Engineer: The target is a predicted transcriptional regulator from Faecalibacterium: MIATTRCKGGREQVREYLIEAREKAGLTQQDVANRIGISRQYYQMVETGERQKRMDLSLAGGLSVVLNIPIAEIVQRESAAQESERQEGGAHDAET

The starting antibody Fv, numbered sequentially along each chain, is: VH: EVQLVESGGGLVKPGGSLKLSCTASGFTFSSYSMSWVRQTPEKRLEWVAFIGKRGKLTYYPDTVKGRFTISRDNAENTLYLQMSSLKSEDTAIYYCARVDDPAMDYWGLGTTLTVSS VL: DIQMTQSPSSLSASLGGRVTITCKASQDIRNILAWYQHKPGKGPRLLIHYASTLAPGIPSRFSGSGSGRDYSFSISNLEPEDVATYYCLQALDNDSFGAGTKLELK

Computed backbone of the complex, before any changes:
């Protein structure tokens, strides 16, 4: 991103790390959803960032087990996403 | 301020078609998922359609799947609901709602559809 | 499909009083639950999301609690403007609402 251009869509971010882990594990979205106990459509929205904007701990734990992602990595990536949203929001205010 | 204004409601005979519109203002429309929710004459609220922010992801309950189509035009800040094969049980007030996970945080005032022979 | 059983269907209470409305989900909904106020001629108003978090601008006399399948919503210090129908919403899977609770003042 160019430093003078602000990111659009800052309320939702695609969770590429989940998609990559699921594909590496050879799982479909339905497979992950079944193992976690949610619908495939809800899980699809988690991957695209349309749901779980702040990922709850129970879901993070389930994804860690199902997708074989260390829980610390999920925490790190989700924390980085929250930090990016906070800085973006502050930058919008500061430009006024 | 966030505003959602529905239009296009009316009286339709069973089997007919109608397209609802919802014009959005006061926020970046393309950054939000949207839903249609209806209130029946019995005062029950029923979700009827969801669309993702880019217009690619759509979901419907079985009651309307195949008959209703949600769409959006992000350049015109407008959400649509195309309804076909209408039934008397589709009679309701239809609300356009902005989704701010996990809930719909802003709703319009609604537009009324009556399906009657 | 997740069914939401909302109780009671109607309430009558005095000004300044307190009321409690409950919703029970047919399965664990992981606190992905919201409460709405609906008045005729207006769109529903979001009061609470994530079971217990007040929406922006909502007075603290509204509150929510619960987890798993069992959720409660309370209004304290009832005011005339609280006359409305209240709904819970689960948004975990194919959004579904409780049947509503009509609140009236004595």
């Amino acid at each position: 991103m160019i430093a003078t251009t602000r990111c659009k869509g800052g309320r939702e971010q695609v969770r590429e790390y989940l998609i990559e882990a699921r594909e590496k594990a050879g799982l479909t979205q339905q497979d992950v959803a079944n193992r976690i106990g949610i619908s495939r459509q809800y899980y699809q929205m988690v991957e695209t960032g349309e749901r779980q904007k702040r990922m709850d701990l129970s879901l993070a734990g389930g994804l860690s087990v199902v997708l074989n992602i260390p829980i610390a990595e999920i925490v790190q990536r989700e924390s980085a996403a929250q930090e990016s949203e906070r800085q973006e929001g502050g930058a919008h205010d500061a430009e006024t | 301020e966030v505003q959602l204004v529905e239009s296009g409601g009316g009286l339709v005979k069973p089997g007919g078609s109608l397209k609802l519109s919802c014009t959005a203002s006061g926020f970046t429309f393309s950054s939000y998922s949207m839903s249609w929710v209806r209130q029946t004459p019995e005062k029950r609220l029923e979700w009827v359609a969801f669309i993702g922010k880019r217009g690619k992801l759509t979901y419907y309950p079985d009651t309307v799947k195949g008959r209703f189509t949600i769409s959006r035009d992000n350049a015109e800040n407008t959400l649509y609901l195309q309804m076909s094969s209408l039934k008397s049980e589709d009679t309701a007030i239809y609300y356009c709602a902005r989704v701010d996970d996990p809930a719909m945080d802003y709703w319009g005032l609604g537009t009324t559809l009556t399906v009657s022979s | 499909d997740i069914q939401m059983t909302q109780s009671p269907s109607s309430l009558s209470a005095s000004l300044g009083g307190r009321v409690t409305i409950t919703c029970k989900a047919s399965q664990d909904i992981r606190n992905i639950l919201a409460w709405y106020q609906h008045k005729p001629g207006k769109g529903p108003r979001l009061l609470i999301h994530y079971a217990s978090t007040l929406a922006p601008g909502i007075p603290s006399r509204f509150s929510g609690s619960g987890s798993g399948r069992d959720y409660s919503f309370s209004i304290s210090n009832l005011e005339p403007e609280d006359v409305a129908t209240y709904y819970c919403l689960q948004a975990l899977d194919n959004d579904s609402f409780g049947a509503g609770t009509k609140l009236e003042l004595k």

Analyst: Every structure and binding outcome here is a computed prediction, with nothing measured in an assay.

Engineer: What does heavy-chain G52->E + Y59->S do?

Analyst: It ranks worse than the starting design, which remains the reference. Heavy-chain Y59 lies against target Q41 and M45 and hydrogen-bonds to Q44 and the Q41 backbone, while heavy-chain G52 grazes target E50. The mutant has no reliable pose. Serine may be too small to replace the ring, or glutamate may repel E50.

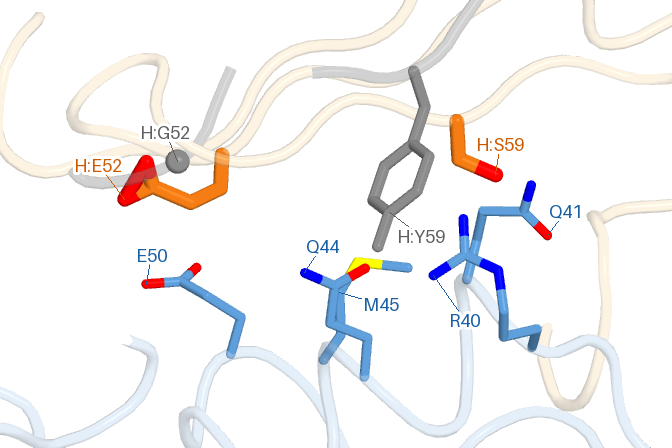
Heavy-chain Y59->S and G52->E near target Q41, Q44, M45 and E50, with old side chains gray, new ones orange and target residues blue. The close-ups each come from a single predicted structure, whose polar contacts are dashed; the text counts only contacts that most of the models share.

Engineer: And heavy-chain D100->N + light-chain L92->E?

Analyst: That is a predicted gain, and it becomes the reference. Light-chain 92 trades packing on target Y42 for hydrogen bonds with S39, while heavy-chain 100 gives up its salt bridge to target K53. The pose shifts, and light-chain R30, A91 and N94 add contacts with target I38, R51 and Q41, respectively. A polar residue plausibly suits the S39 region, though either mutation could be responsible.

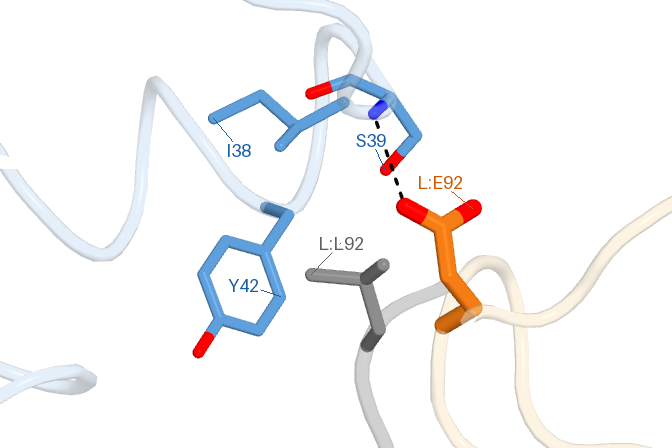
Light-chain L92->E beside target I38, S39 and Y42.

Engineer: How about heavy-chain K53->Q + light-chain D93->N?

Analyst: This mutant ranks worse. Heavy-chain Q53 keeps lysine's contacts with target G49 and E50, adds a hydrogen bond to E50 and reaches Q13. Light-chain 93 rests on target S39 either way. These contacts don't explain the loss.

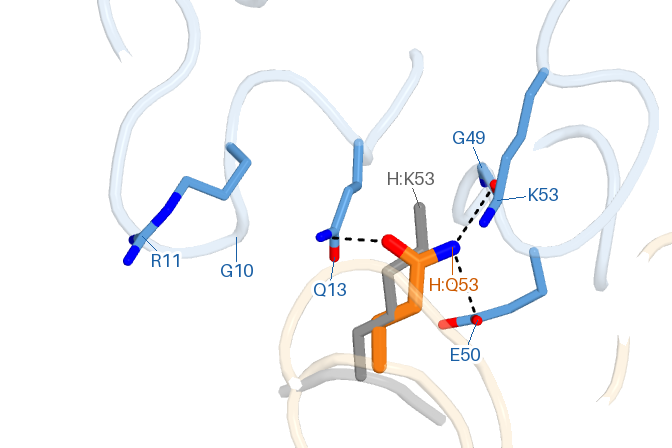
Heavy-chain K53->Q near target Q13, G49 and E50.

Engineer: What if the pair is heavy-chain K53->Q + P102->D?

Analyst: It ranks better, and both mutations carry forward. Glutamine again adds a hydrogen bond to target E50, this time dropping the one to G49. Heavy-chain 102 only brushes target R51 before and after, while heavy-chain D101 exchanges its salt bridge with R51 for a backbone hydrogen bond. Extra negative charge near that arginine may help, but neither mutation is isolated.

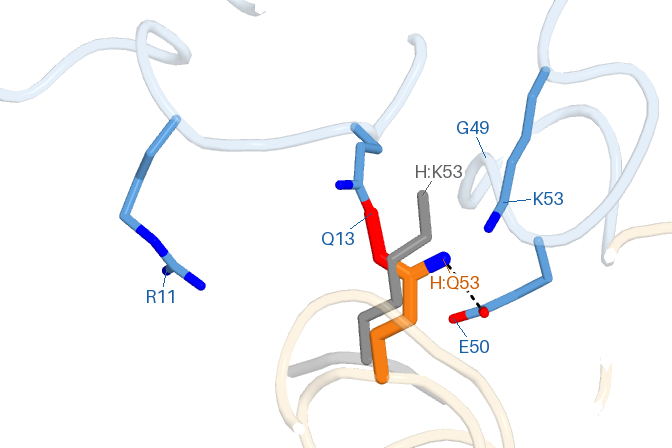
Heavy-chain K53->Q with target Q13, G49 and E50.

Engineer: How does heavy-chain G52->T + D101->S fare?

Analyst: It is a large predicted loss. In the reference, heavy-chain D101 hydrogen-bonds to target R51 and the Q52 backbone. The mutant cannot be placed with confidence. Serine may fall short of that backbone, and threonine may crowd target E50 where glycine leaves room.

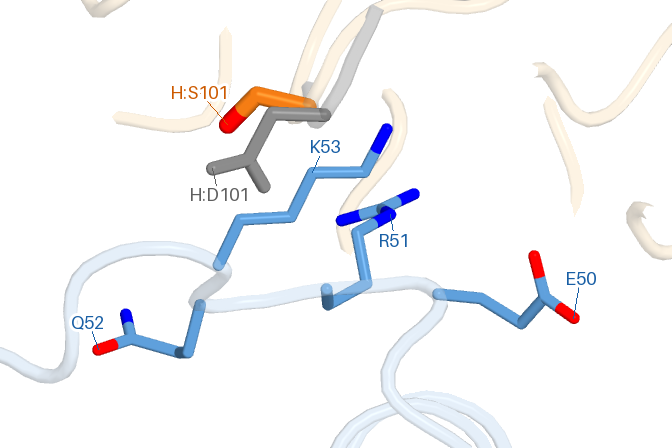
Heavy-chain D101->S, laid onto the reference pose, beside target R51, Q52 and K53.

Engineer: What about heavy-chain T28->W + Y59->L?

Analyst: The pair ranks worse. Heavy-chain W28 reaches target H92, where threonine has no lasting contact, and heavy-chain R54 gains a salt bridge to target E12. However, leucine keeps only target Q41, losing tyrosine's contacts with M45 and Q44. The missing ring and hydroxyl may outweigh the additions.

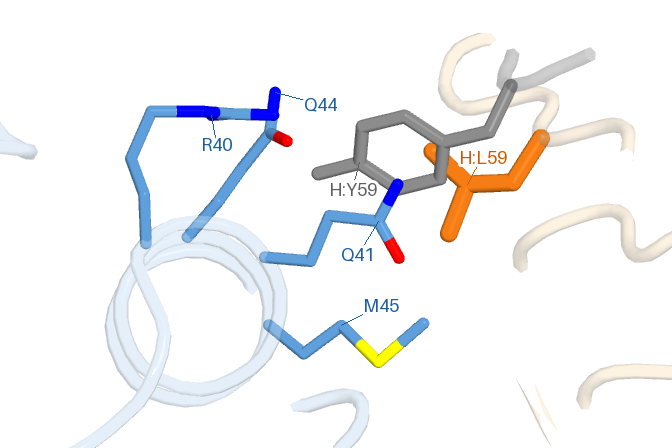
Heavy-chain Y59->L near target Q41, Q44 and M45.

Engineer: And heavy-chain S30->R + light-chain D93->N?

Analyst: A predicted gain makes this the new reference. Heavy-chain 30 goes from no stable contact to a salt bridge with target E88, while light-chain 93 still sits against target S39. Light-chain R30 and E92 add hydrogen bonds to the target's G37 backbone and S39, respectively. Arginine's reach and charge suit E88, though the gain belongs to the pair.

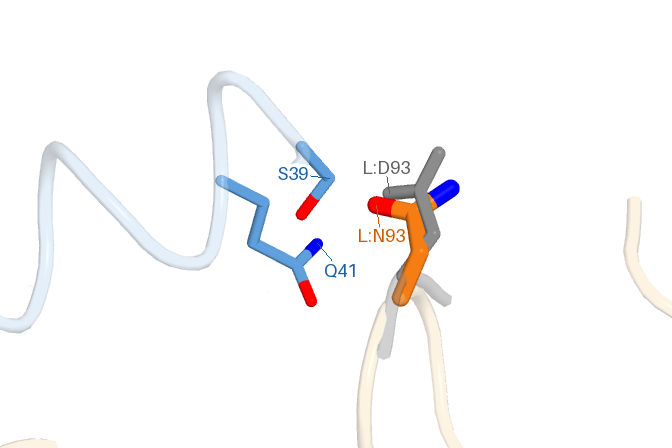
Light-chain D93->N beside target S39 and Q41.

Engineer: What happens with heavy-chain R54->Y + D102->E?

Analyst: It ranks far worse. The original residues only skim target V14 and R51, respectively, and the mutant has no dependable pose. Such light contacts don't account for a loss this large.

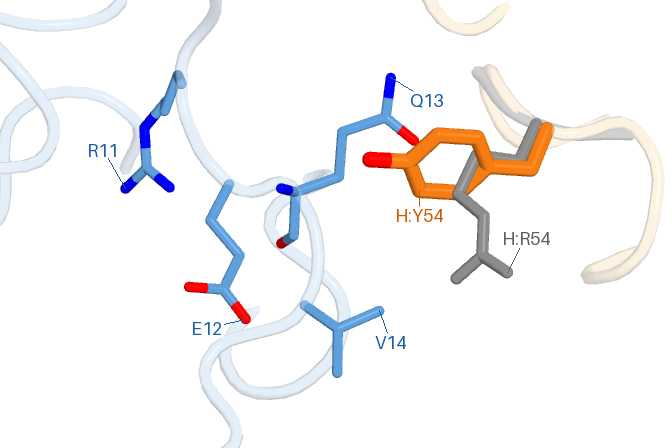
Heavy-chain R54->Y, laid onto the reference pose, near target E12, Q13 and V14.

Engineer: How does heavy-chain Q53->T + light-chain E92->Y compare?

Analyst: The predicted loss is large. Threonine keeps hydrogen bonds to target E50 but no longer reaches Q13. Tyrosine lies across target I38, S39 and Y42, yet retains only part of glutamate's hydrogen bonding to S39. Heavy-chain S31 also loses its bond to target K53. Added packing seems a poor exchange for these polar contacts.

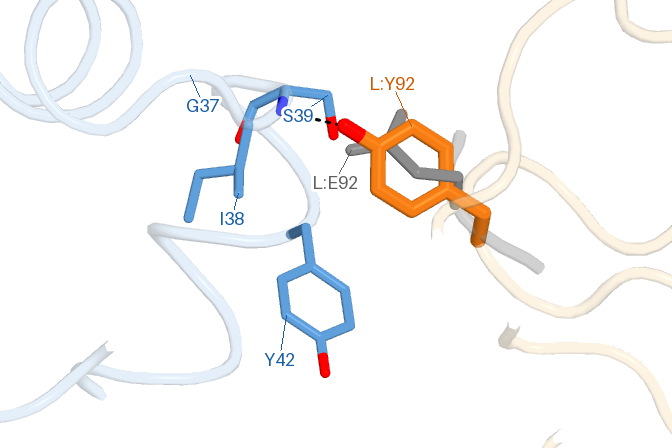
Light-chain E92->Y with target I38, S39 and Y42.

Engineer: And heavy-chain Q53->K + light-chain N94->D?

Analyst: The ranking is essentially unchanged, so the reference stays. Lysine gives up target Q13 and a hydrogen bond to E50, but picks up the G49 backbone. Light-chain D94 bonds to target Q41 just as asparagine does, consistent with their similar shapes. Both mutations may be tolerated, or their effects may cancel.

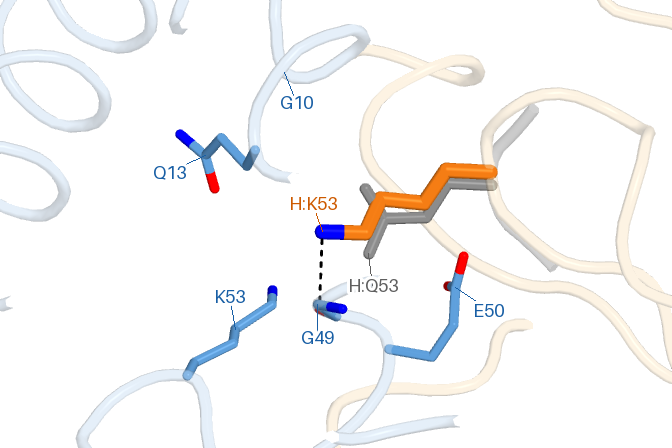
Heavy-chain Q53->K near target Q13, G49 and E50.

Engineer: What does heavy-chain K56->R + light-chain E92->L give?

Analyst: It gives a large predicted loss. Heavy-chain 56 has no persistent target contact in either form. Light-chain L92 nestles against target I38 and Y42 and keeps its backbone bond to S39, but its side chain cannot hydrogen-bond. Losing glutamate's bonds to S39 is the likelier cause, and a new salt bridge from heavy-chain D102 to target R51 doesn't compensate.

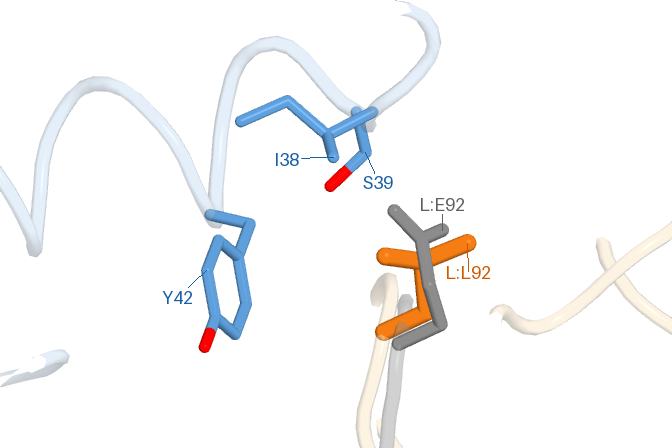
Light-chain E92->L beside target I38, S39 and Y42.

Engineer: What about heavy-chain Q53->R + light-chain E92->L?

Analyst: That ranks far worse too. Arginine leaves target Q13, forms a salt bridge with E50 and bonds to the E12 and T48 backbones. Leucine abandons target S39 for Y42, the pose moves, and hydrogen bonds to target G37, R51 and K53 disappear. Sharing leucine with the previous mutant strengthens the suspicion that light-chain E92 matters.

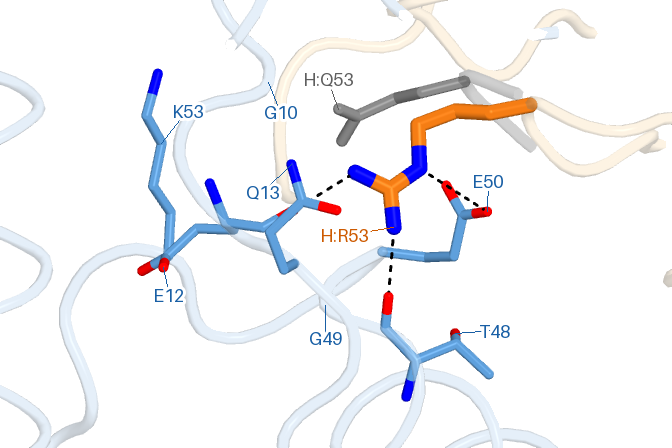
Heavy-chain Q53->R among target E12, Q13, T48 and E50.

Engineer: How does heavy-chain D101->R + light-chain Y50->N do?

Analyst: The result is a steep predicted loss. Heavy-chain D101 lies against target R51 and hydrogen-bonds to the Q52 and K53 backbones, whereas light-chain Y50 makes no regular contact. No trustworthy pose emerges for the mutant. Arginine's side chain cannot accept those bonds, and its charge probably sits badly near target R51 and K53.

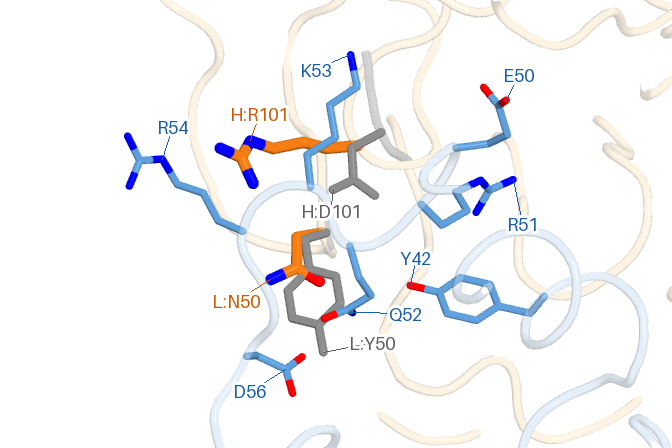
Heavy-chain D101->R and light-chain Y50->N, laid onto the reference pose, near target Y42, R51, Q52 and K53.

Engineer: And heavy-chain G52->Y + Q53->H?

Analyst: This mutant ranks far worse, and its pose is uncertain. Histidine may disturb glutamine's bonds to target Q13 and E50, and tyrosine may not fit where glycine grazes E50. Each mutant replacing heavy-chain G52 loses, suggesting tight space, although each also carries another mutation.

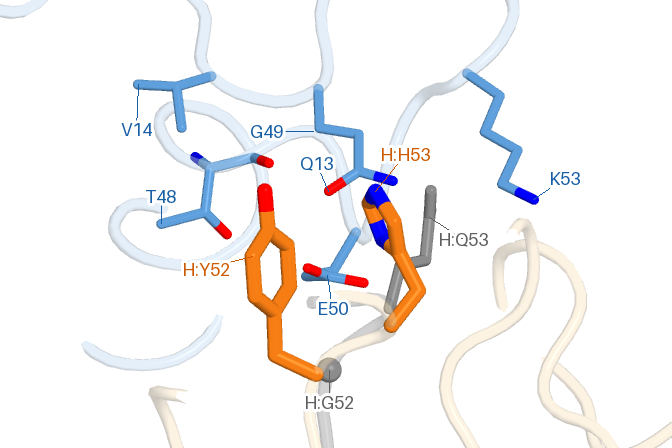
Heavy-chain Q53->H and G52->Y, laid onto the reference pose, beside target Q13, G49 and E50.

Engineer: What comes of heavy-chain D101->T + light-chain E92->F?

Analyst: A large loss is predicted. The pair removes two hydrogen-bonding carboxylates, one at the backbone of target Q52 and K53, the other at S39. With no convincing pose, the new contacts are unknown, but neither threonine nor phenylalanine is likely to reproduce those bonds.

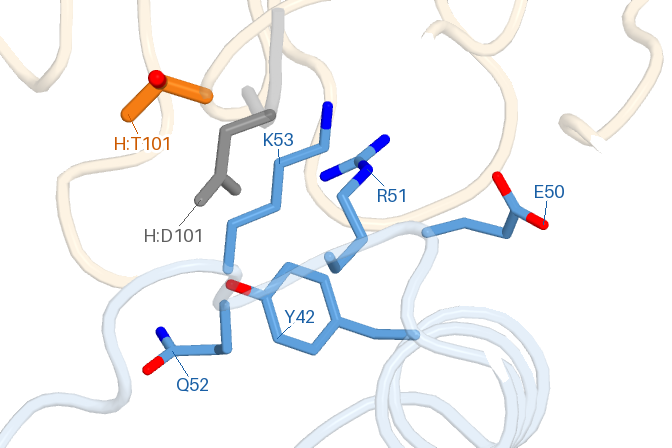
Heavy-chain D101->T, laid onto the reference pose, with target R51, Q52 and K53.

Engineer: How about heavy-chain Q53->Y + light-chain N93->H?

Analyst: It ranks worse. Tyrosine lies against target Q13 and E50, but its side-chain hydrogen bonds go to the V14 and T48 backbones instead. Histidine hardly reaches target S39, where asparagine rests, and bonds to target G37 and K53 vanish elsewhere. The bulkier rings may unsettle neighbouring contacts.

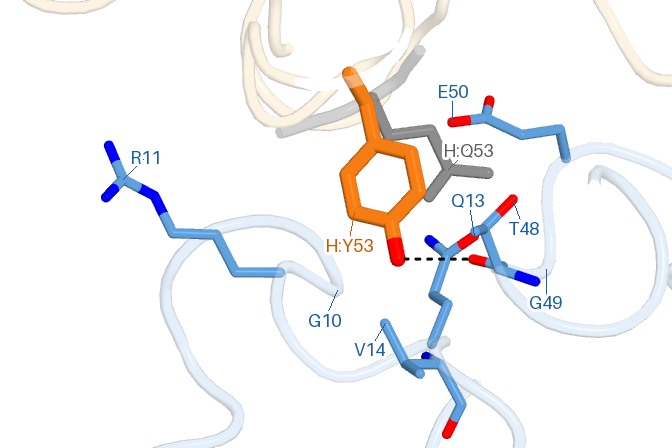
Heavy-chain Q53->Y near target Q13, V14, T48 and E50.

Engineer: Which design is best overall?

Analyst: The one carrying heavy-chain S30->R + K53->Q + D100->N + P102->D and light-chain L92->E + D93->N. It ranks far better than the start, with a moderately confident predicted interface. Its sequence is: VH: EVQLVESGGGLVKPGGSLKLSCTASGFTFRSYSMSWVRQTPEKRLEWVAFIGQRGKLTYYPDTVKGRFTISRDNAENTLYLQMSSLKSEDTAIYYCARVNDDAMDYWGLGTTLTVSS VL: DIQMTQSPSSLSASLGGRVTITCKASQDIRNILAWYQHKPGKGPRLLIHYASTLAPGIPSRFSGSGSGRDYSFSISNLEPEDVATYYCLQAENNDSFGAGTKLELK

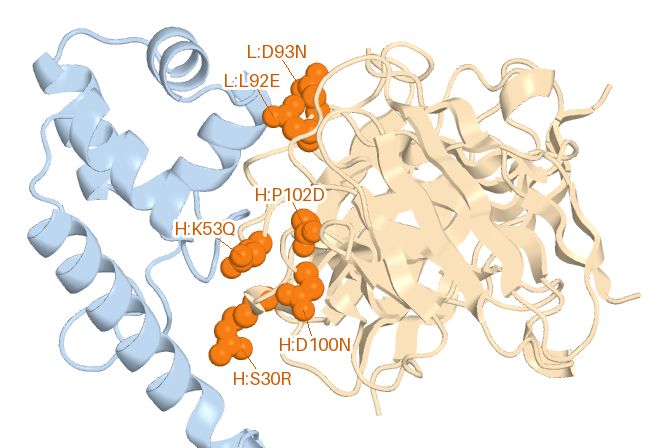
The whole final complex, with the target pale blue, the binder pale orange and side chains that differ from the start as orange spheres.

Engineer: So what does this target want from a binder?

Analyst: The predictions favor acidic hydrogen-bond acceptors against two target loops: light-chain E92 at target S39, and heavy-chain D101 along target R51, Q52 and K53. On the helix between them, they favor heavy-chain Y59, whose ring covers target Q41 and M45 and whose hydroxyl can bond to Q44. Heavy-chain F50 and L57 and light-chain I32 also lie against that helix, but are never varied.

Near target E50, the preference is for glycine at heavy-chain 52 and a flexible polar residue at 53, either glutamine or possibly lysine. Complementary charges also accompany predicted gains, with heavy-chain R30 at target E88 and heavy-chain D102 near target R51.

The predictions disfavor hydrophobic or aromatic residues at light-chain 92, replacing heavy-chain G52 or D101, shrinking heavy-chain Y59, and combining heavy-chain R54->Y + D102->E. Because the mutations come in pairs, each single-position preference remains an inference.